Scientist: A phenylalanine on a target helix, with acidic loops nearby, marks this site on a DUF5615 domain-containing protein from Cyanobacteriota.

The target sequence is: MKFLIDEDLSPNVARHLCEKLLLDAVAVRDRGLLGVNDRQILEYAFNEDRILITANICDFEKFASEVEVHAGIVFIQEGDLLRNEQIEICIQAVGLIQQEIENDGDMINRVLYISLDGTKELKTLP

The starting design, a 90-residue minibinder, is: SLQTQSRFREKLIEKVDERKSKIAAHLHLPEIREAFELYDELMIETNKAYTEFRDGKGLPFEETVALFLEIRAQIRQIRSDAKKAIKANQ

Predicted structure:
């Protein structure tokens, strides 16, 4: 499984996932996607098989409800996490998604809301 | 876009291949042979819908996505039924 880390998160998140967890994760900044609108980011993610990780719920929740298909989104509910906290919550999100895939699921048209305290909800959107 | 439909078709094929591989050891069960037949029918439907969309003869983009989402749901249902059959025969 592959991830796309939105620009509202530290680029160290993608680096940590790659280097410590050996996952395929890239930052939006490192793929030349700065200035690309959020709908185009969702289409890019689907075509690359990347689950988007973002704290920008306001914008991406709207676009996820409007598109016909997306590759899945992790919504970090706290907007003010420190870098180490961002890494910690992303590790938790990866573990939950691994369980979903092991249970013959996927993240297509699904969103995972997650908080650092372990609160989590997986929903279909649209 | 055509790229999105092509990628979605590939995802469905990959899922079916994975599922068939995981239950192939149970082909002595008639329920598992039926699951293989159902998977094959879904892949024919997937490939036909993609080919018709690509060639401009098929459903519009939105309706093709809806069809692929329904095929995805059926792949999951076939898995659920196959697991029940395997457990019932242990």
């Amino acid at each position: 499984m592959k991830f796309l880390i939105d620009e509202d998160l530290s680029p160290n998140v993608a680096r940590h996932l790659c280097e410590k967890l050996l996952l395929d994760a890239v930052a939006v900044r490192d793929r030349g996607l700065l200035g690309v609108n959020d709908r185009q980011i969702l289409e890019y993610a689907f075509n690359e098989d990347r689950i988007l990780i973002t704290a920008n719920i306001c914008d991406f929740e709207k676009f996820a409800s409007e598109v016909e298909v997306h590759a899945g989104i992790v919504f970090i509910q706290e907007g003010d996490l420190l870098r180490n906290e961002q890494i910690e919550i992303c590790i938790q999100a990866v573990g939950l998604i691994q369980q979903e895939i092991e249970n013959d699921g996927d993240m297509i048209n699904r969103v995972l809301y997650i908080s650092l305290d372990g609160t989590k909800e997986l929903k279909t959107l649209p | 876009s055509l790229q999105t439909q092509s990628r979605f078709r590939e995802k469905l094929i990959e899922k079916v291949d994975e599922r068939k591989s995981k239950i192939a050891a149970h082909l002595h069960l008639p329920e598992i042979r039926e699951a293989f037949e159902l998977y094959d029918e879904l892949m024919i439907e997937t490939n036909k819908a993609y080919t018709e969309f690509r060639d401009g003869k098929g459903l519009p983009f939105e309706e093709t996505v809806a069809l692929f989402l329904e095929i995805r749901a059926q792949i999951r249902q076939i898995r659920s039924d196959a697991k029940k059959a395997i457990k019932a025969n242990q």

How do they meet?

Colleague: Binder helix 1 covers that phenylalanine, Phe46, while helix 3 lies along the target loops carrying Glu68 and Asp104 to Ile108. All structures and effects on binding here are computed predictions, not laboratory measurements.

Scientist: The first trial is R7N/E62R. Binder Arg7 rests on target Phe46 and Asn47 and forms a salt bridge with Asp49, while binder Glu62 lies against the like-charged target Glu68. Does the binder bind better with these mutations?

Colleague: No, it is predicted to bind worse, and it has no reliable placement. Losing the Arg7 contacts may outweigh any relief of repulsion, but the mutations aren't separated. The start remains the parent, meaning the best design so far.

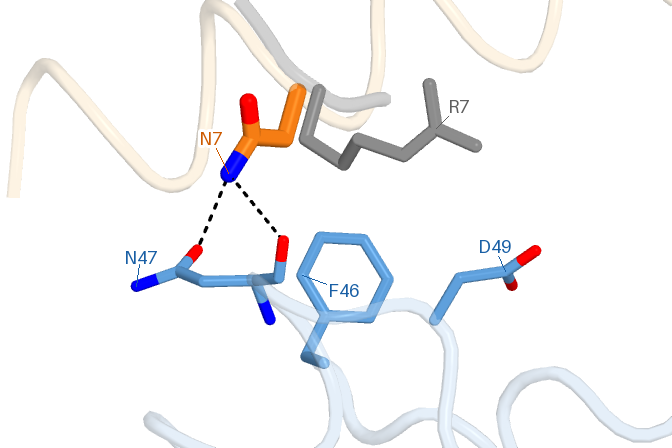
R7N is shown with target Phe46, Asn47 and Asp49, the old side chain in gray, the new in orange and target residues in blue. Here and below, any dashes link polar atoms that lie close in one sampled model; the discussion ignores those that don't recur across predictions.

Scientist: Binder Phe61, on helix 3, leans on target Glu68. Any binding penalty from F61Y?

Colleague: None; it's a predicted bonus, and this becomes the parent. Tyr61 still leans on Glu68. Elsewhere, binder Lys83 gains a salt bridge to target Asp104, binder Arg76 loses one to target Glu100, and binder Arg72 no longer sits near the like-charged target Arg110. A hydroxyl may suit the ring's polar surroundings, though no new hydrogen bond appears.

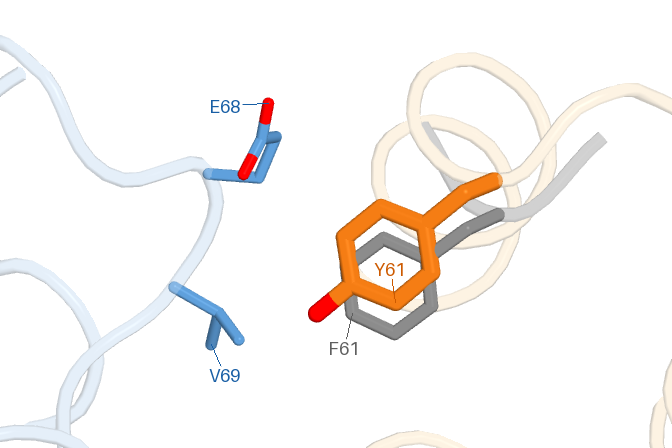
F61Y is shown beside target Glu68 and Val69.

Scientist: Binder Thr4 touches target Phe46, and binder Arg76 touches target Asp104, near Arg110. Where does T4I/R76A land relative to the parent?

Colleague: Below it, as modelled. Ile4 contacts target Glu43 and Phe46, but Ala76 has no lasting contact. Binder Ser1 loses its hydrogen bond to Glu43, and the Lys83 bridge goes too. Alanine may be too short, though either mutation could be responsible.

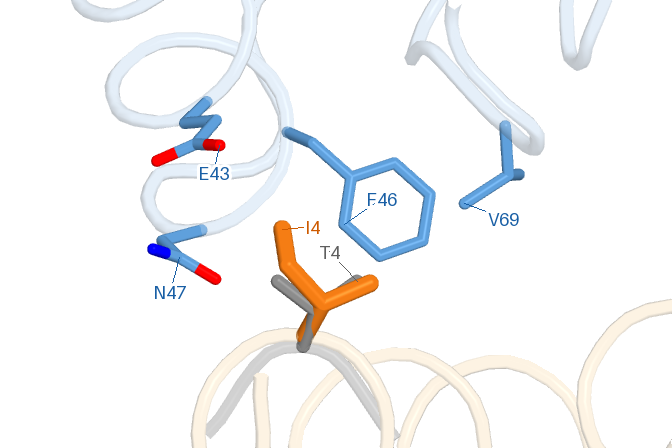
T4I is shown among target Glu43, Phe46, Asn47 and Val69.

Scientist: E62G removes the binder's acid next to target Glu68. Does that make it bind better?

Colleague: No, predicted binding is worse. Gly62 only grazes Glu68. The repulsion goes, but so does the packing, and glycine's flexibility may also weaken helix 3.

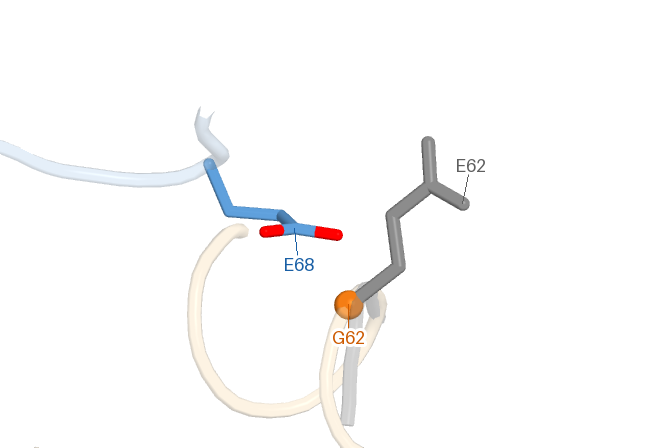
E62G is shown next to target Glu68.

Scientist: Back to binder Arg76, against target Asp104 and close to Arg110. Any penalty from R76M?

Colleague: None; the prediction improves, so Met76 joins Tyr61 in the parent. It settles against target Gly105, although binder Arg72 loses a hydrogen bond to the backbone of target Ile108. A long, neutral side chain plausibly covers this loop without bringing positive charge near Arg110.

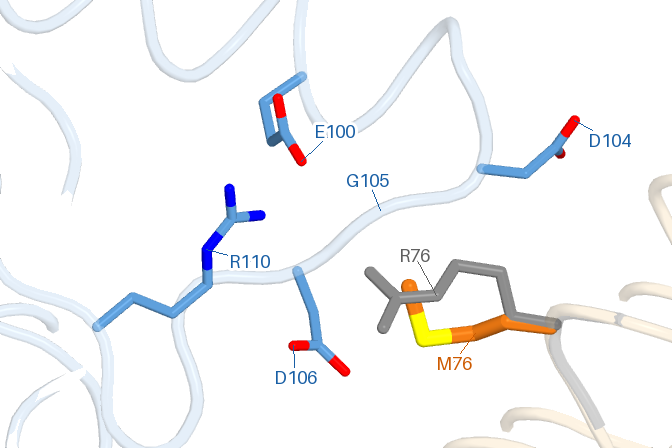
R76M is shown with target Glu100, Asp104, Gly105, Asp106 and Arg110.

Scientist: Binder Lys11 lies on target Phe46, hydrogen-bonds to its backbone and pairs with Asp49. Binder Arg72 contacts target Ile108 and bridges to Asp106. Where does K11L/R72I land?

Colleague: Far below the parent in predicted binding. Leu11 reaches Ile108, and Ile72 touches Asp106 and Ile108, but neither can form a salt bridge. Helix 3 gains contacts around target Asp104, while the binder's N-terminal end loses those with target Glu43 and Asn47. Lost charge pairing is a likely cost, without a clear share for each mutation.

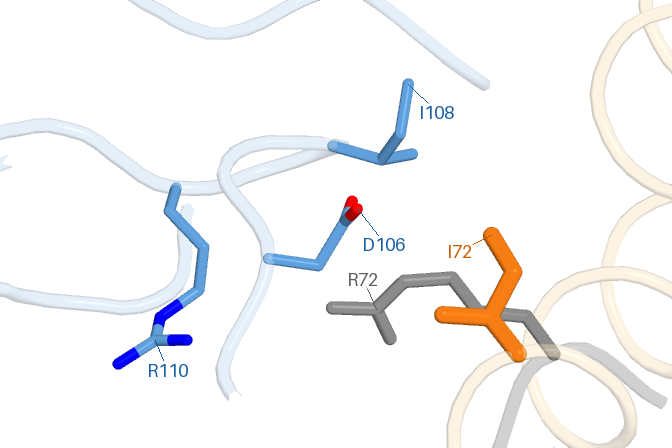
R72I is shown facing target Asp106, Ile108 and Arg110.

Scientist: Binder Arg79, on helix 3, lies against target Asp104 in a salt bridge. Is binding better with R79K?

Colleague: No, it is predicted to be far worse. Lys79 keeps both the packing and the bridge, and binder Arg19 gains a bridge to Asp104, so the contacts don't explain the drop.

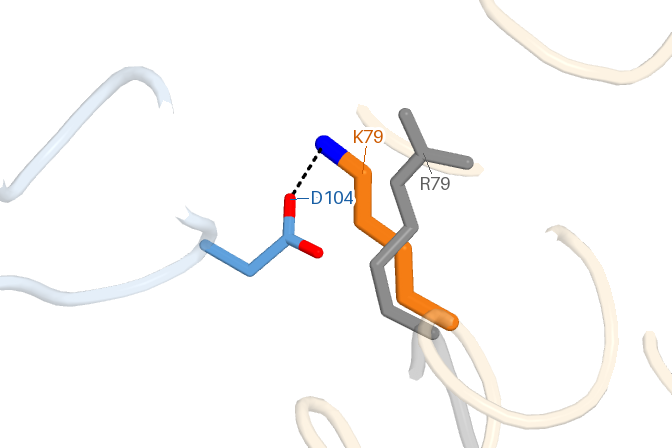
R79K is shown beside target Asp104.

Scientist: Binder Phe8 nestles among target Phe46, Val69 and Ile108, and binder Val65 touches target Glu68 and Val69. Any penalty from F8Y/V65K?

Colleague: Yes, a large predicted penalty, with no dependable binding arrangement. Both mutations bring polar groups to a mostly hydrophobic patch, where burying either could be costly.

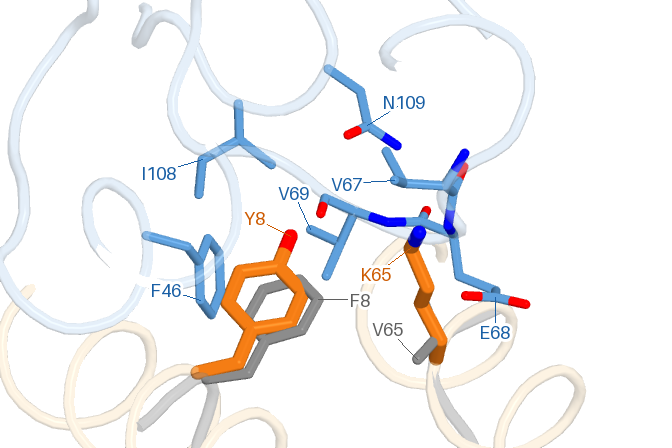
F8Y/V65K is laid onto the parent's pose, with target Phe46, Val67, Glu68, Val69, Ile108 and Asn109.

Scientist: In this parent, Thr4 on helix 1 hydrogen-bonds to target Glu43 and touches Phe46. Where does T4F land?

Colleague: Far below the parent, by prediction. Phe4 contacts target Glu43, Phe46 and Val69, but the hydrogen bonds from binder positions 1 and 4 disappear, and binder Phe8 leaves target Ile108. The ring may be too bulky, displacing its neighbors.

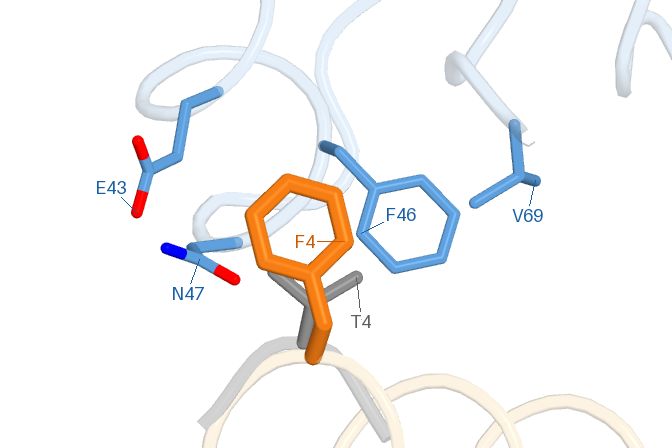
T4F is shown among target Glu43, Phe46, Asn47 and Val69.

Scientist: Binder Met76 covers target Gly105, and binder Lys83 pairs with target Asp104. Does M76V/K83E bind better?

Colleague: No, far worse in the prediction, and its position on the target is uncertain. Glu83 could repel Asp104, while valine is shorter than methionine and less suited to a helix. Either or both may matter.

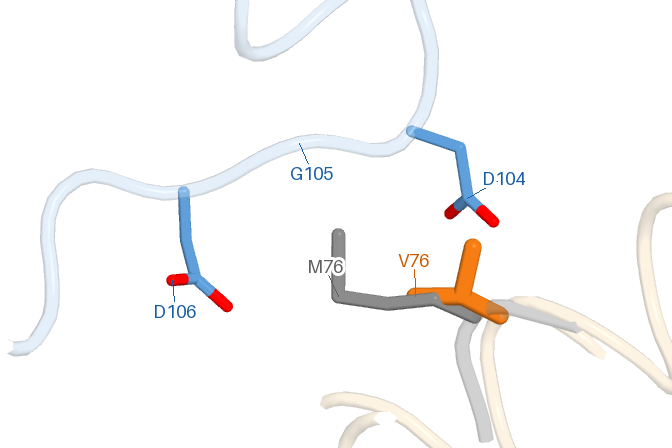
M76V is shown with target Asp104, Gly105 and Asp106.

Scientist: R79F replaces the binder arginine paired with target Asp104 by an aromatic ring. Any penalty?

Colleague: None predicted, and no bonus either, so the parent stays. Phe79 lies against Asp104 without a salt bridge, and binder Met76 adds contact with target Asp106. Packing may make up for the missing charge.

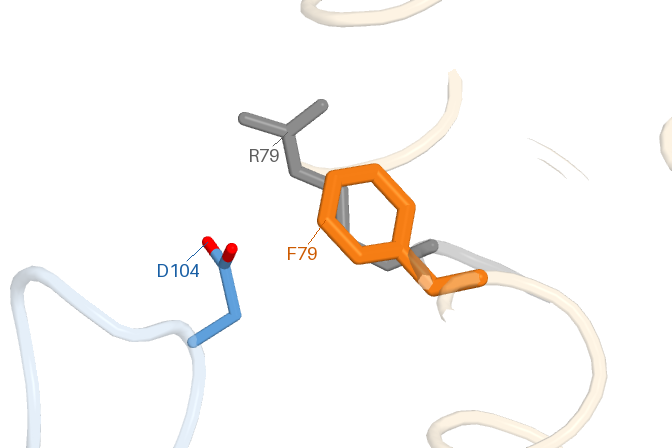
R79F is shown next to target Asp104.

Scientist: Take V65K alone, at the binder valine touching target Glu68 and Val69. Where does it land?

Colleague: Far below the parent, as computed, with no trustworthy pose. This mutation suffices for a large loss, so the earlier pair says little about F8Y. Despite the acid nearby, the spot seems to need a compact, nonpolar side chain.

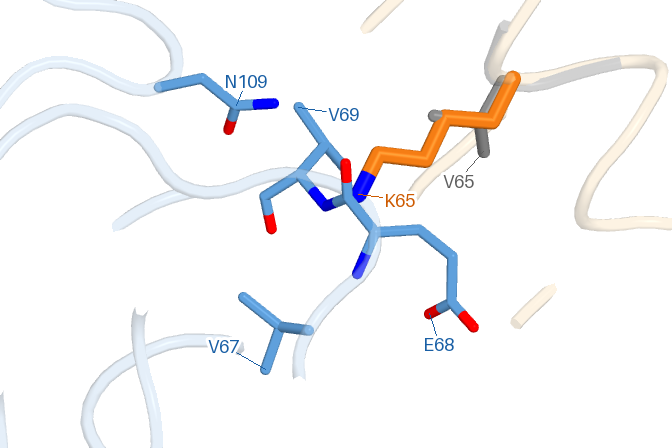
V65K is shown with target Val67, Glu68, Val69 and Asn109.

Scientist: And T4I alone, replacing the binder threonine that bonds to target Glu43 and touches Phe46? Is binding better?

Colleague: No, predicted binding is about the same, and Thr4 stays. Ile4 rests against both residues, perhaps trading the hydrogen bond for packing with a similarly branched shape. That points toward R76A as the cost in T4I/R76A, although the parent differs.

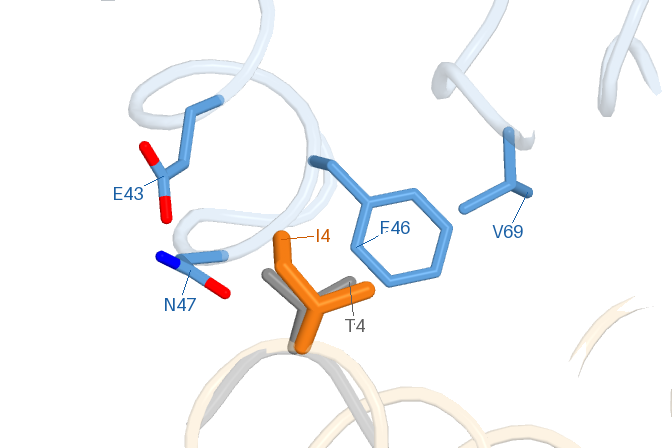
T4I is shown beside target Glu43, Phe46, Asn47 and Val69.

Scientist: K11V/E62K changes the binder lysine holding target Phe46 and Asp49, and the binder glutamate beside target Glu68. Any penalty?

Colleague: None; it's a predicted gain, and both mutations enter the parent. Val11 only brushes target Asp49 and Ile108, while Lys62 lies against Glu68 without a salt bridge. Binder Met76 gains target Asp106, and binder Phe8 loses Ile108. Removing repulsion while keeping the packing at position 62 could explain it, but neither mutation is isolated.

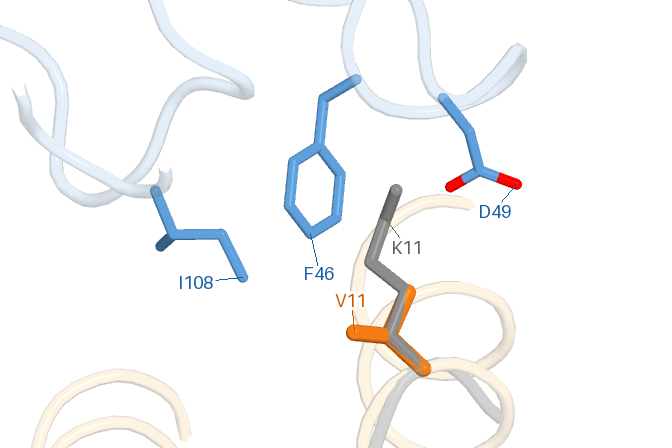
K11V is shown with target Phe46, Asp49 and Ile108.

Scientist: Binder Arg72 bridges to target Asp106 and rests on Ile108. Where does R72Y land against the new parent?

Colleague: Below it, in the prediction. Tyr72 touches both and hydrogen-bonds to Asp106, but binder Tyr61 loses target Glu68, and binder Met76 loses Asp106. A neutral hydrogen bond may be a poor substitute for charge pairing on this acidic loop.

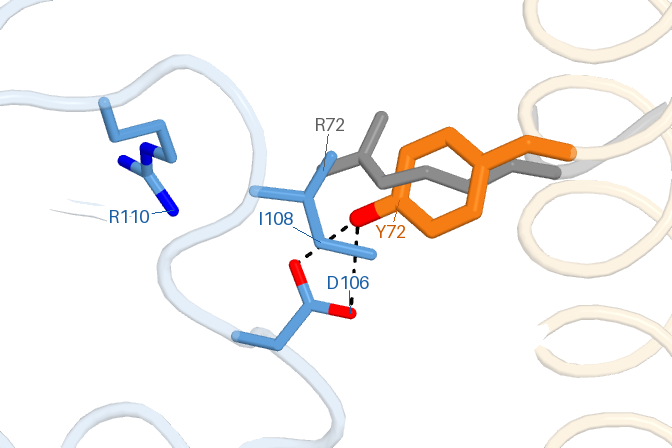
R72Y is shown facing target Asp106, Ile108 and Arg110.

Scientist: Binder Leu69, on helix 3, only skims target Glu68, Ile108 and Asn109. Does L69Y bind better?

Colleague: No, it is expected to bind far worse, even though Tyr69 makes fuller contact with Ile108 and Asn109. The contacts offer no clear explanation; the larger, more polar ring may fit poorly.

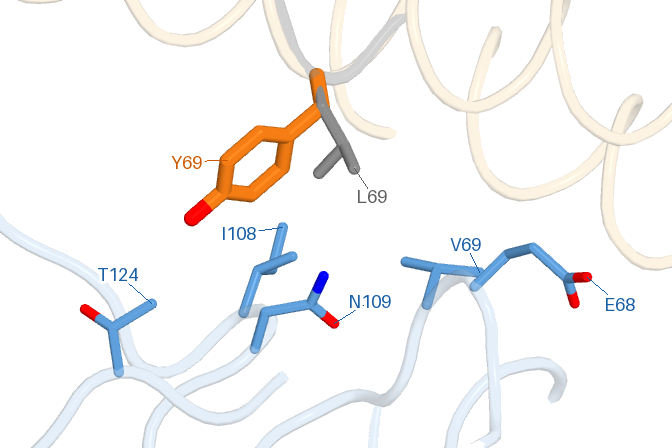
L69Y is shown among target Glu68, Val69, Ile108, Asn109 and Thr124.

Scientist: Binder Arg79 still pairs with target Asp104. Any penalty from R79F now that the parent carries K11V/E62K?

Colleague: Yes, a large one is predicted. Phe79 has no stable contact, and the binder shifts. Its Arg7 loses target Phe46 and Asp49 and bonds to the Asn47 backbone, while its Val11 moves against Phe46 and Asp49. The same mutation is neutral in the earlier parent, perhaps because Lys11 helps hold that pose.

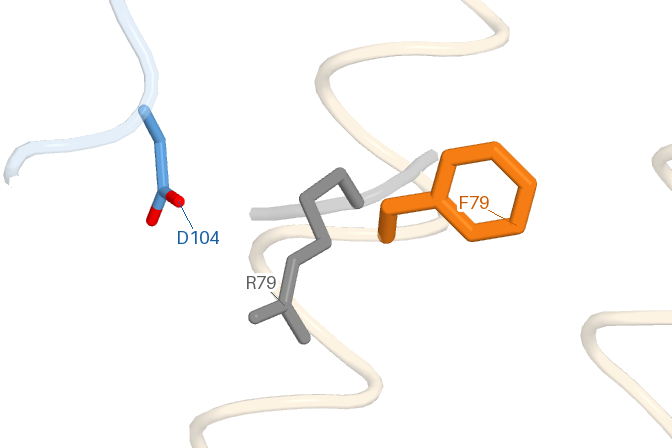
R79F is shown with target Asp104.

Scientist: Binder Phe8, on helix 1, sits against target Phe46 and Val69. Where does F8D land?

Colleague: Far below the parent in predicted binding, with no well-defined placement. Aspartate probably leaves the hydrophobic patch poorly covered and puts a charge where it is costly to bury.

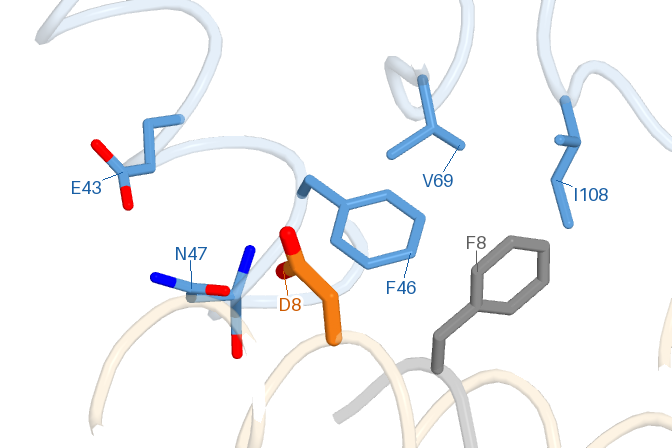
F8D is laid onto the parent's pose, with target Glu43, Phe46, Asn47, Val69 and Ile108.

Scientist: R79S puts a small polar residue where the binder's arginine bridges to target Asp104. Is binding better?

Colleague: No, the prediction is worse. Ser79 makes no persistent contact, and binder Met76 loses target Asp106. Binder Arg19 picks up a bridge to Asp104, and binder Arg72 bonds to the backbone of target Ile108, but these apparently don't make up for serine's short reach.

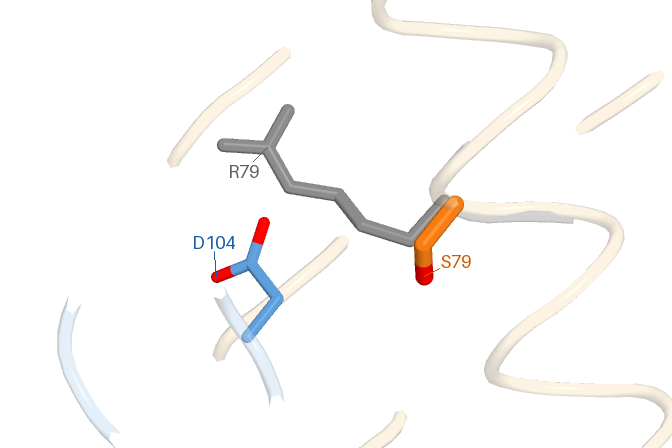
R79S is shown beside target Asp104.

Scientist: Which design ranks best overall?

Colleague: The one carrying K11V/F61Y/E62K/R76M. It is predicted to bind far better than the start, with a confidently modelled interface.

Its sequence is: SLQTQSRFREVLIEKVDERKSKIAAHLHLPEIREAFELYDELMIETNKAYTEFRDGKGLPYKETVALFLEIRAQIMQIRSDAKKAIKANQ

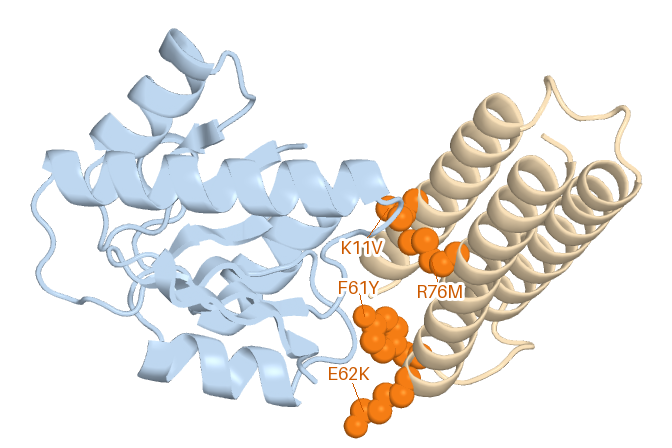
The whole final complex is shown with the target in pale blue, the binder in pale orange and side chains that differ from the start as orange spheres.

Scientist: So what does this target want from a binder?

Colleague: The predictions favor a hydrophobic center, with binder Phe8 on target Phe46 and Val69, and a compact binder Val65 on target Glu68 and Val69. Around it they favor positive side chains facing the target's acids: Arg7 to Asp49, Arg72 to Asp106, and Arg79 and Lys83 to Asp104. They prefer a long, neutral methionine at binder position 76, tyrosine at 61, and lysine at 62 together with valine at 11. Position 4 accepts threonine or isoleucine.

They argue against aspartate at 8 or lysine at 65, bulky rings at 4 or 69, glycine at 62 and tyrosine at 72. At 79 they favor keeping arginine, since even lysine fares far worse and phenylalanine is tolerated in only one of the parents where it is tried.